Side-chain replacements in a minibinder against a RidA family protein

The binder covers a surface made of three separate pieces of its target, a RidA family protein from Sar: the N-terminal segment, the end of a helix with the loop that follows it, and the C-terminal tail. The binder has 84 residues and meets this surface with its strands, loops and a helix. Nothing here is measured: every structure and every outcome comes from computation.

Target sequence: MSKIVRMVTEDPRMSNIVIHGGVVYISGQVDMTQDDTAGQAKGILAKIDDLLAKAGTDKKSLLTAQIWLKEIDRDFVAMNEVWNAWLDPENKPVRATVQANMAKPNILVEIQVTAAASCSPSGDDGQAK

Starting binder sequence: VKLDDLGAELSWRRRGNYVHLIARVPFSGDAAAAARAFRRMLRRNRRALRRVARQLKRRFPDAEFAVMLFDEDGELLGLEELHV

In silico complex, binder last:
């Protein structure tokens, strides 16, 4: 039976990371500290890098990406420039990008990804002494 | 380093800004049992895990640390940040 591993947060509503069946599921990320979509996307992708690393994987293992934009006609090109600069071009996930009403008025973009989990770590870097 | 009550050797691996402390144990049970086993392992080995992390922090001063427990088949039983 496959186990479910959860990395919870202070948020009582959700986990940041769930790992099950060889897949890492990451909660949708936002970054309301930035004023425009490109800035929010950069901050979001840095958070995603950190969560992937925390889960023991990285963006080379991305499987899926969902992107929601508050203003898709205005921001699609700018968001894609940030995404393309961040993405590993040899390891592209499947992706959908749509316009949506966002949970808060200053959220201009939200990104949710899944990635392949690291299975048994056959490439350990060392033994603890 | 052998973990108390588990007999498992502790290893480590880097991923980005994280260093994961890794143990592998025989395990049979459901998801709730895996979570309980993981929490028990952390509780019993807290001092040893932190000592190892502090040693590794000298090599990797900017690293964050986490603990991973796997079963014999390579399935992840638990993952939690370790504050040093």
């Amino acid at each position: 039976m496959s186990k479910i591993v959860r990395m919870v947060t202070e948020d009582p509503r959700m986990s940041n990371i769930v790992i099950h069946g060889g897949v890492v599921y990451i909660s949708g990320q936002v970054d309301m500290t930035q004023d425009d979509t490109a800035g929010q996307a950069k901050g979001i992708l840095a958070k995603i890098d950190d969560l992937l690393a925390k889960a023991g994987t990285d963006k080379k293992s991305l499987l899926t990406a969902q992107i929601w934009l508050k203003e898709i006609d205005r921001d699609f090109v700018a968001m894609n420039e940030v995404w393309n600069a961040w993405l590993d071009p040899e390891n592209k996930p499947v992706r959908a990008t749509v316009q949506a009403n966002m949970a808060k008025p200053n959220i201009l973009v939200e990104i949710q990804v899944t990635a392949a989990a690291s299975c048994s770590p056959s490439g350990d870097d060392g033994q603890a002494k | 380093v052998k973990l108390d009550d588990l007999g498992a050797e502790l290893s480590w691996r880097r991923r980005g800004n994280y260093v994961h402390l890794i143990a592998r144990v025989p395990f049979s049970g459901d998801a709730a049992a895996a979570a309980r086993a993981f929490r028990r392992m952390l509780r019993r080995n807290r001092r040893a895990l932190r000592r190892v992390a502090r040693q590794l922090k000298r090599r990797f001063p900017d690293a964050e640390f986490a603990v991973m427990l796997f079963d014999e088949d390579g399935e992840l039983l638990g993952l939690e940040e370790l504050h040093v």

Each mutant is built on the reference, meaning the best design so far, and compared with it. Target residues are always marked as such, and all others belong to the binder.

Mutant 1. With Y18R in strand 2 and L79G in strand 4, the design comes out far behind in the prediction. In the reference, Y18 rests on target A53 and K54, and L79 on target M7 and A55. The mutant has no reliable placement on the target, so its contacts cannot be read. Arginine brings positive charge toward a lysine and glycine removes a hydrophobic side chain, so either could be responsible. Neither is kept.

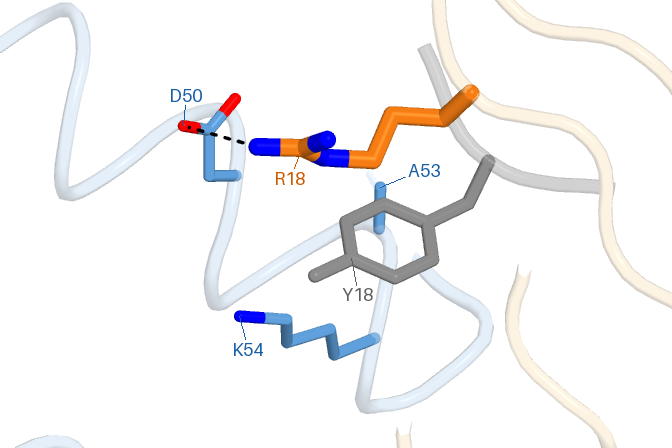
Y18R beside target D50, A53 and K54, with the old side chain gray, the new one orange and target residues blue. The close-ups each come from a single predicted structure, whose polar contacts are dashed; the text counts only contacts that most of the models share.

Mutant 2. R14E in strand 1 and D71A in a loop leave the design level with the reference. Position 14 hydrogen-bonds to target D125 through its backbone both before and after, which probably explains why reversing its charge is tolerated. D71 only grazes target K3, and alanine has no lasting contact. The reference is unchanged.

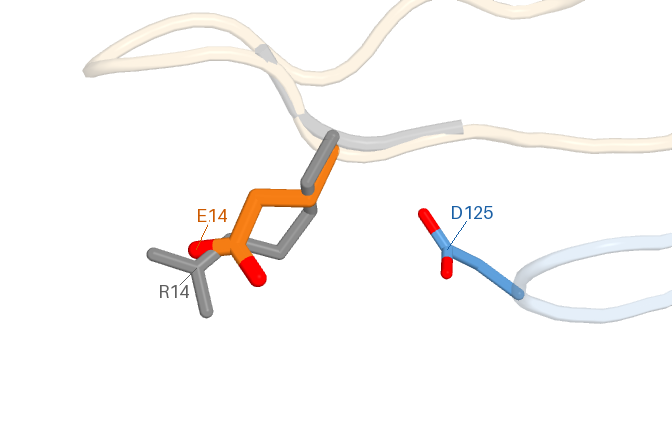
R14E with target D125.

Mutant 3. A66M, in strand 3, comes out ahead in the prediction. The alanine has no persistent contact with the target, whereas methionine reaches target M7 and K54. Its long, flexible side chain plausibly fills space between the target's methionine and the hydrocarbon part of the lysine. Elsewhere, S11 shifts from target D124 to G123, and R15 from target T57 to A53. A66M enters the reference.

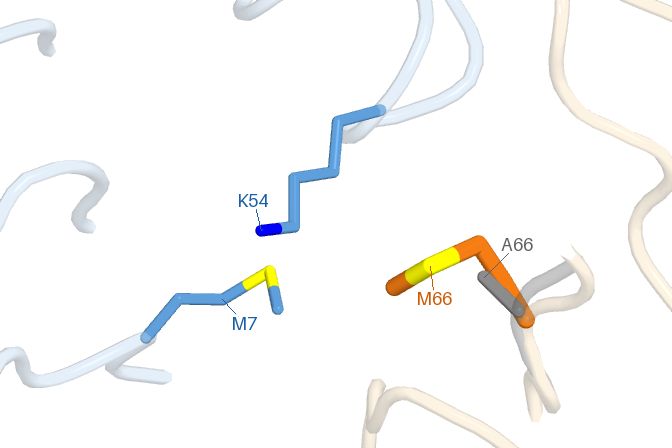
A66M with target M7 and K54.

Mutant 4. L10A, in a loop, together with Y18D puts the design far behind, with no dependable predicted complex. In the reference, L10 lies against target A128 and pairs backbones with it, while Y18 hydrogen-bonds to target D50 and covers target D50, A53 and K54. Alanine offers less packing surface, and aspartate would set one carboxylate near another. Their effects cannot be separated, and both are dropped.

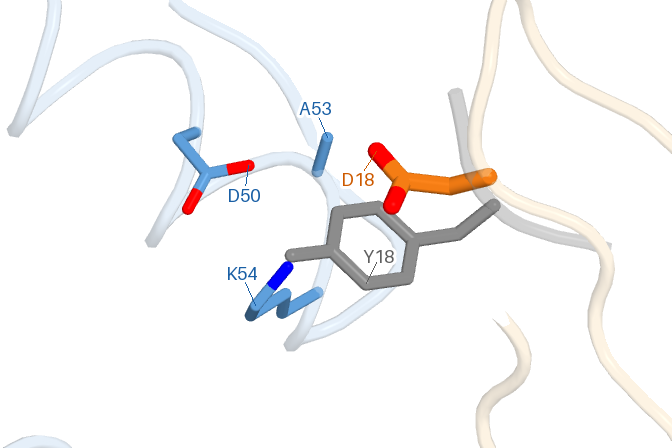
Y18D with target D50, A53 and K54.

Mutant 5. Combining F27L in a loop with M66Y and F70Y in strand 3 gives a tie in the prediction. L27 gives up the contact that phenylalanine makes with target K3. Y66 still meets target M7 and K54, and Y70 still meets target P121, although the salt bridge from E81 to target K54 disappears. Position 66 seems to accept more than one large side chain. The reference stays.

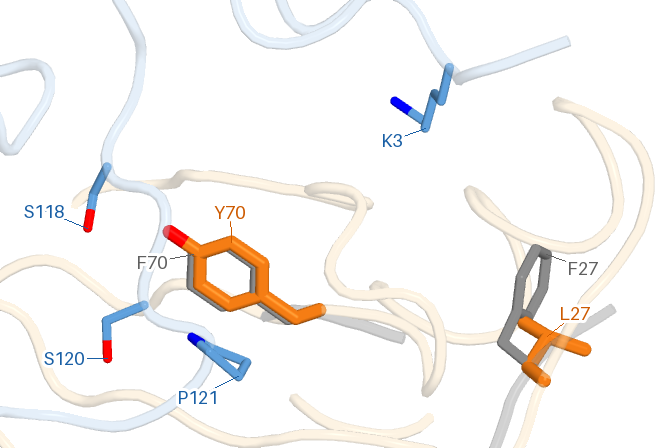
F70Y and F27L with target K3, S118, S120 and P121.

Mutant 6. V1S at the N-terminus and A31S in helix 1 together come out ahead. S1 lets go of target A128 and K129, where valine makes contact. A31 only brushes target K3, but S31 hydrogen-bonds to the backbone of target I4, as a small hydroxyl can do without crowding. G29 also gains a backbone bond to target K3, and R13 a bond to the backbone of target S122. A better hold on the target's N-terminal segment may contribute, though neither replacement is tested alone. Both are carried forward.

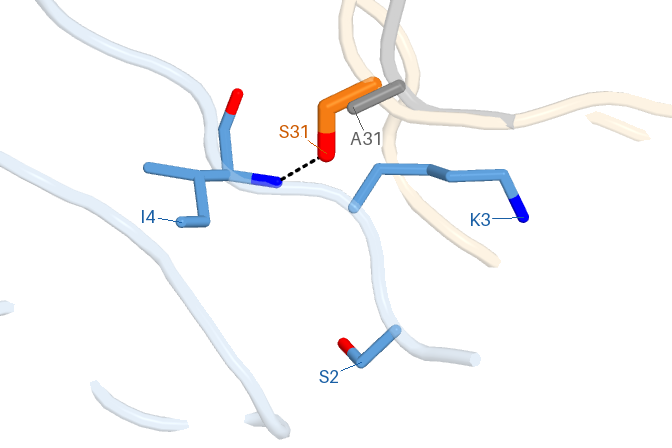
A31S with target S2, K3 and I4.

Mutant 7. The set L10S, M68P and L79F falls behind in the prediction. S10 loses the backbone pairing with target A128 and hardly reaches the tail. P68 loses a faint contact with target A55, and proline, lacking an amide hydrogen, may also disturb strand 3. F79 keeps target M7 and A55 and adds target V5. W12 loses its backbone pairing with target D125, so a loosened tail is one possible cause among several. None is kept.

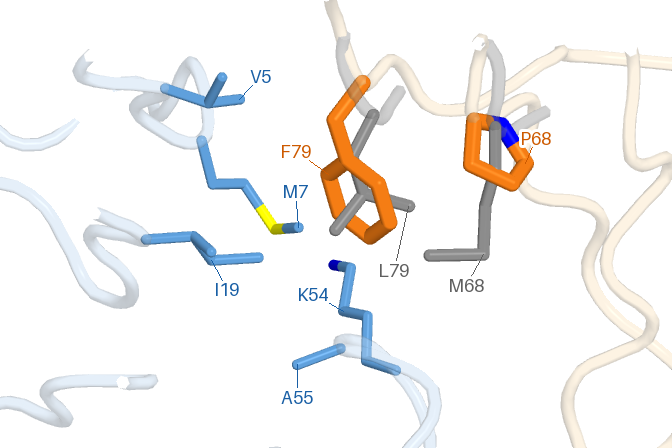
L79F and M68P with target V5, M7, I19, K54 and A55.

Mutant 8. L79Y alone comes out far behind. Leucine touches both target M7 and A55, whereas tyrosine keeps the first, leaves the second and hydrogen-bonds to the backbone of target K54. Nearby, R15 and H20 lose their bonds to the backbone of target G56 and A53, respectively. A long ring with a polar tip appears to fit this largely nonpolar spot poorly and to unsettle its neighbours. Leucine stays.

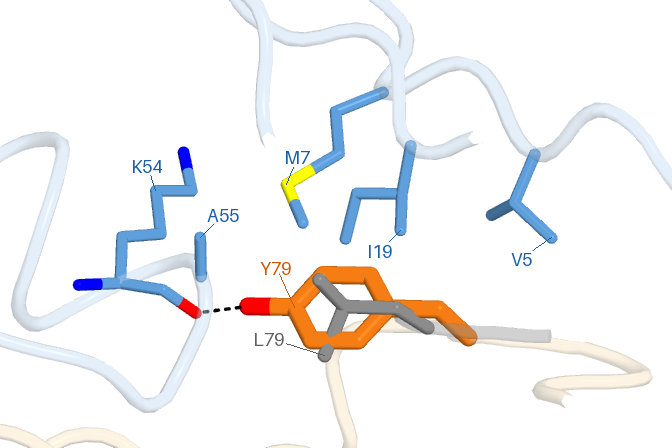
L79Y with target V5, M7, I19, K54 and A55.

Mutant 9. For E81Q, in strand 4, the prediction is about even. The salt bridge to target K54 goes, and neutral glutamine only skims target M7 and K54. As mutant 5 also suggests, this charge pair seems to contribute little, perhaps because water competes for it. The reference keeps E81.

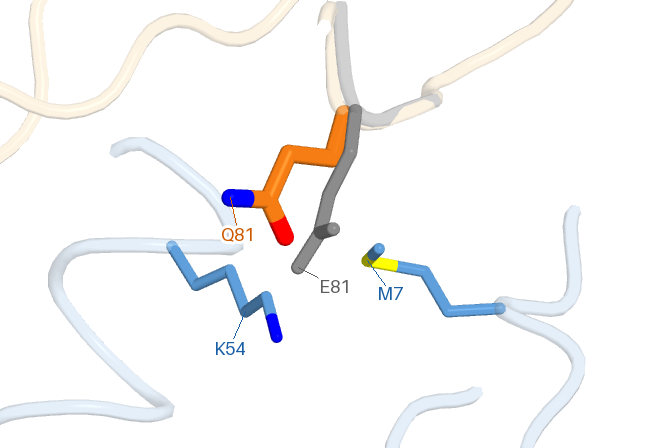
E81Q with target M7 and K54.

Mutant 10. W12H, in strand 1, comes out level. Tryptophan pairs backbones with target D125 and G126 and lies along target D125 to Q127. Histidine no longer shows that pairing or reaches target Q127, but it bonds to the backbone of target D125 and still touches target D125 and G126. The smaller ring is apparently enough here. W12 remains.

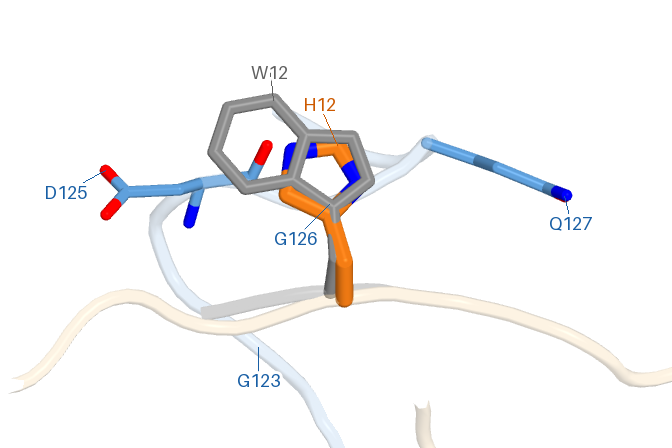
W12H with target G123, D125, G126 and Q127.

Mutant 11. R51S, in helix 1, makes no appreciable difference to the prediction. Arginine hydrogen-bonds to the backbone of target K129, and serine makes no steady contact. A bond to the very last residue of a chain, which is often mobile, may be worth little. The replacement is not adopted.

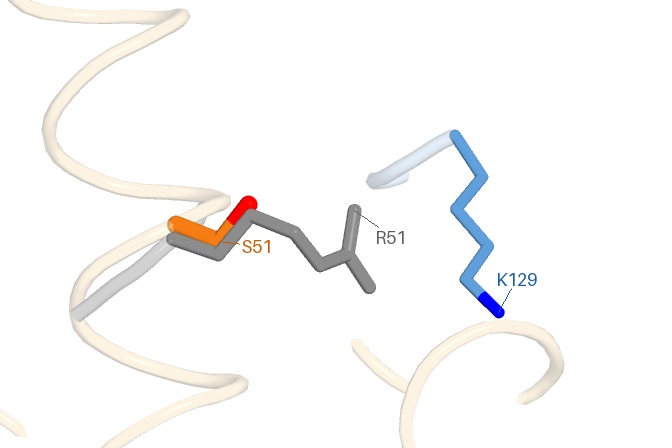
R51S with target K129.

Mutant 12. R14Y also ties with the reference. The backbone bond to target D125 survives, as it does with glutamate, so side-chain identity seems unimportant at this position. F70 gains contact with target S120, while R13 and H20 lose bonds to the backbone of target S120 and A53, respectively, with no clear net effect. R14 stays.

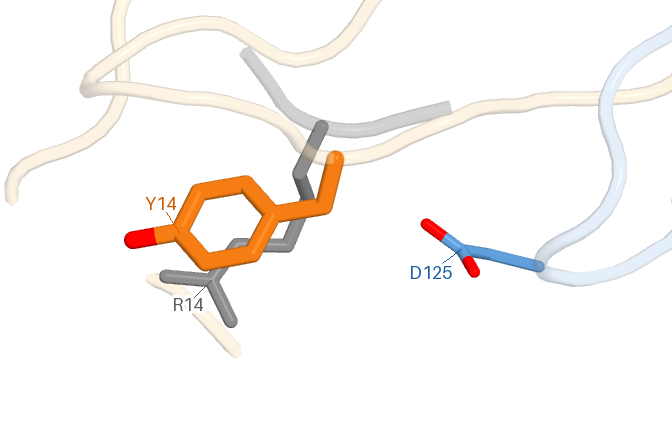
R14Y with target D125.

Mutant 13. With L77Q in strand 4, the design comes out even in the prediction. Leucine has only glancing contact with target K3 and V5, while glutamine settles against target K3. Meanwhile G29 and A34 lose their contacts with that lysine, and S31 loses its bond to target I4. The changes may offset one another, and they show that the S31 bond is not indispensable. The reference stands.

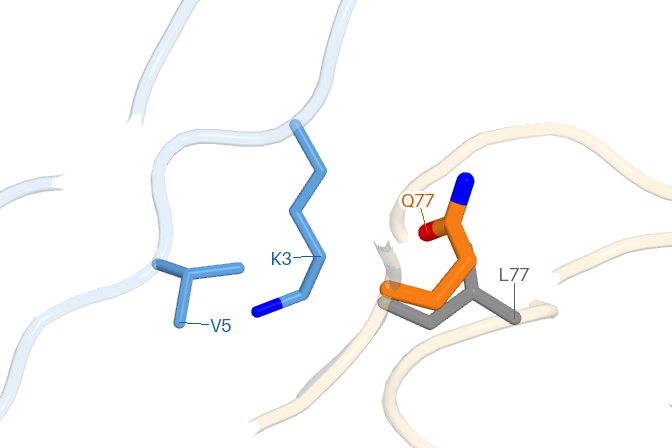
L77Q with target K3 and V5.

Mutant 14. The loop replacements L10V and E75R come out behind. V10 preserves both the packing and the backbone pairing with target A128. E75 hydrogen-bonds to target S2 and the backbone of target K3 and forms a salt bridge with that lysine. R75 loses all of this and places a positive charge near target K3, and the S31 bond to target I4 also goes. Charge reversal is the likelier cause, though it is not isolated. Both are discarded.

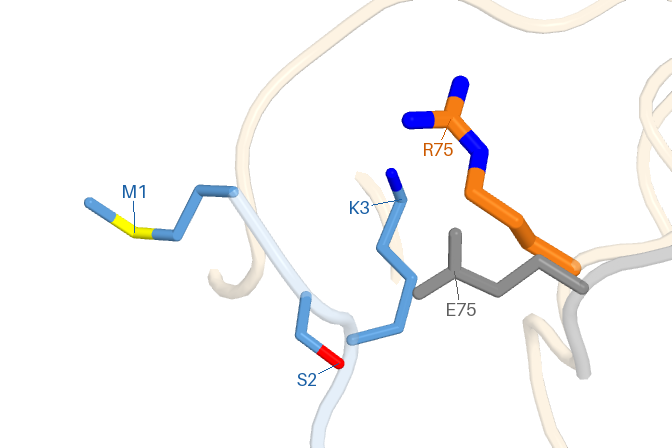
E75R with target M1, S2 and K3.

Mutant 15. S11R in strand 1, L42V in helix 1 and L76I in a loop move the design ahead in the prediction. S11 bonds to the backbone of target G123, whereas the longer R11 bonds to the backbone of target D125 and lies along target D125 and G126. R13 gains a salt bridge with target D125 and a bond to the backbone of target C119, while W12 releases target D125. Position 42 has no lasting target contact in either form, and I76 keeps target I19 but loses target V5. Arginine suits this acidic stretch and may explain the gain, but the credit belongs to the group. All three enter the reference.

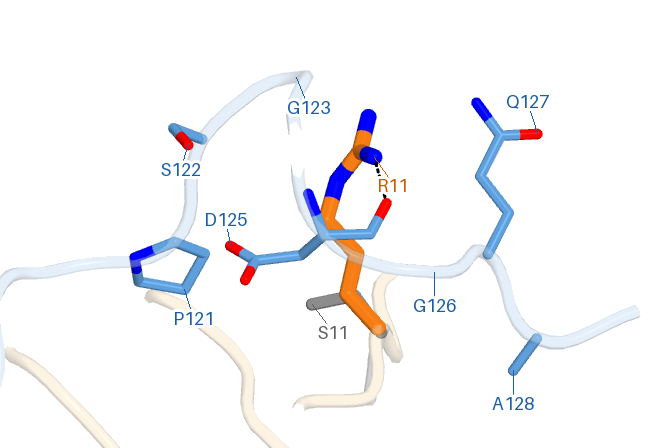
S11R with the target tail residues P121, S122, G123, D125, G126, Q127 and A128.

Mutant 16. Y18Q, on its own, comes out far behind in the prediction. Glutamine still hydrogen-bonds to target D50 and touches target A53 and K54, but no longer packs against target D50. Farther off, R13 loses its bonds to the backbone of target C119 and S120. The hydrogen bond alone is evidently insufficient, and the broad aromatic ring probably matters, which also fits the arginine and aspartate mutants. Tyrosine stays.

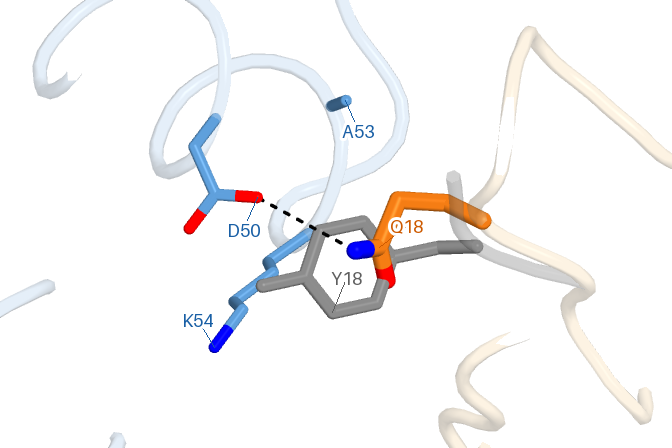
Y18Q with target D50, A53 and K54.

Mutant 17. I22Y, in strand 2, lands behind the reference. Tyrosine keeps the contacts with target P121 and D125 and adds a hydrogen bond to the latter. However, R11 stops packing on target D125, and R13 loses its bonds to the backbone of target C119 and S120. The larger ring may push the tail out of position at a cost that the new bond does not repay. I22 is retained.

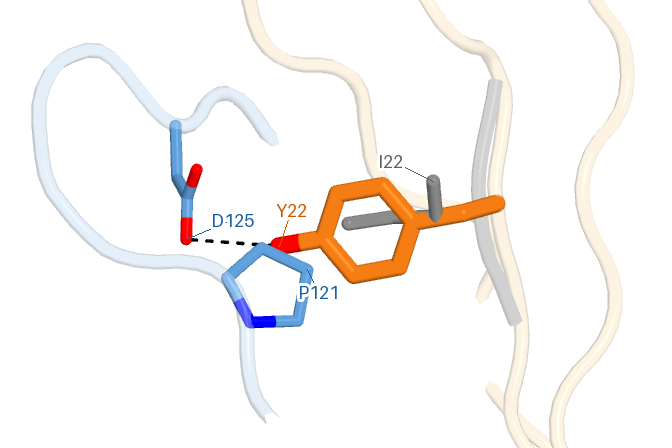
I22Y with target P121 and D125.

Mutant 18. A23V, also in strand 2, comes out behind. Alanine just grazes target P121, and valine has no stable contact. R11 again loses its packing on target D125, and R13 loses its salt bridge there and its bond to the backbone of target S120. The contacts at position 23 do not explain this result, though added bulk could act indirectly through the binder's fold. Alanine stays.

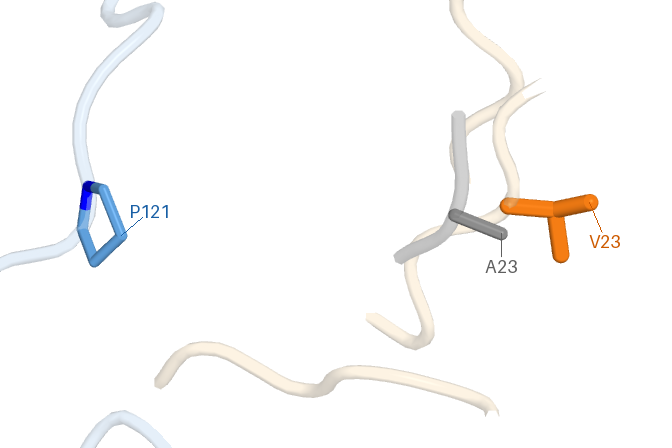
A23V with target P121.

The best design overall is mutant 15, which carries V1S, S11R, A31S, L42V, A66M and L76I. It comes out far ahead of the starting binder in the prediction, and its interface is modelled with confidence.

Final binder sequence: SKLDDLGAELRWRRRGNYVHLIARVPFSGDSAAAARAFRRMVRRNRRALRRVARQLKRRFPDAEFMVMLFDEDGEILGLEELHV

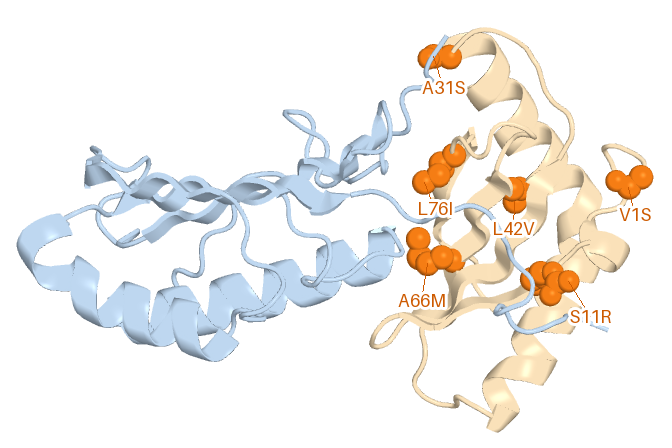
The whole final complex, with the target pale blue, the binder pale orange and side chains that differ from the start as orange spheres.

Against this target, the predictions most clearly favor close packing around target M7 and the helix end from target D50 to A55. That means tyrosine at binder position 18, leucine at 79, and a large side chain such as methionine at 66. Avoid trading the Y18 ring for a polar or charged chain, or putting tyrosine at 79, even where a hydrogen bond is kept or gained.

Along the target's tail, the predictions favor backbone pairing from positions 10 and 12, with arginines at 11 and 13 near target D125, although the evidence for these is indirect. They also favor isoleucine at 22 and alanine at 23 over the bulkier replacements tried. At the target's N-terminal segment, glutamate at 75 facing target K3 and serine at 31 beside target I4 are preferred, with the caution that each is only changed alongside another position. Positive charge at 75 and proline at 68 are best avoided on similarly limited evidence. Positions 12, 14, 51, 77 and 81 tolerate the side chains tried, so a visible contact does not necessarily add to predicted binding.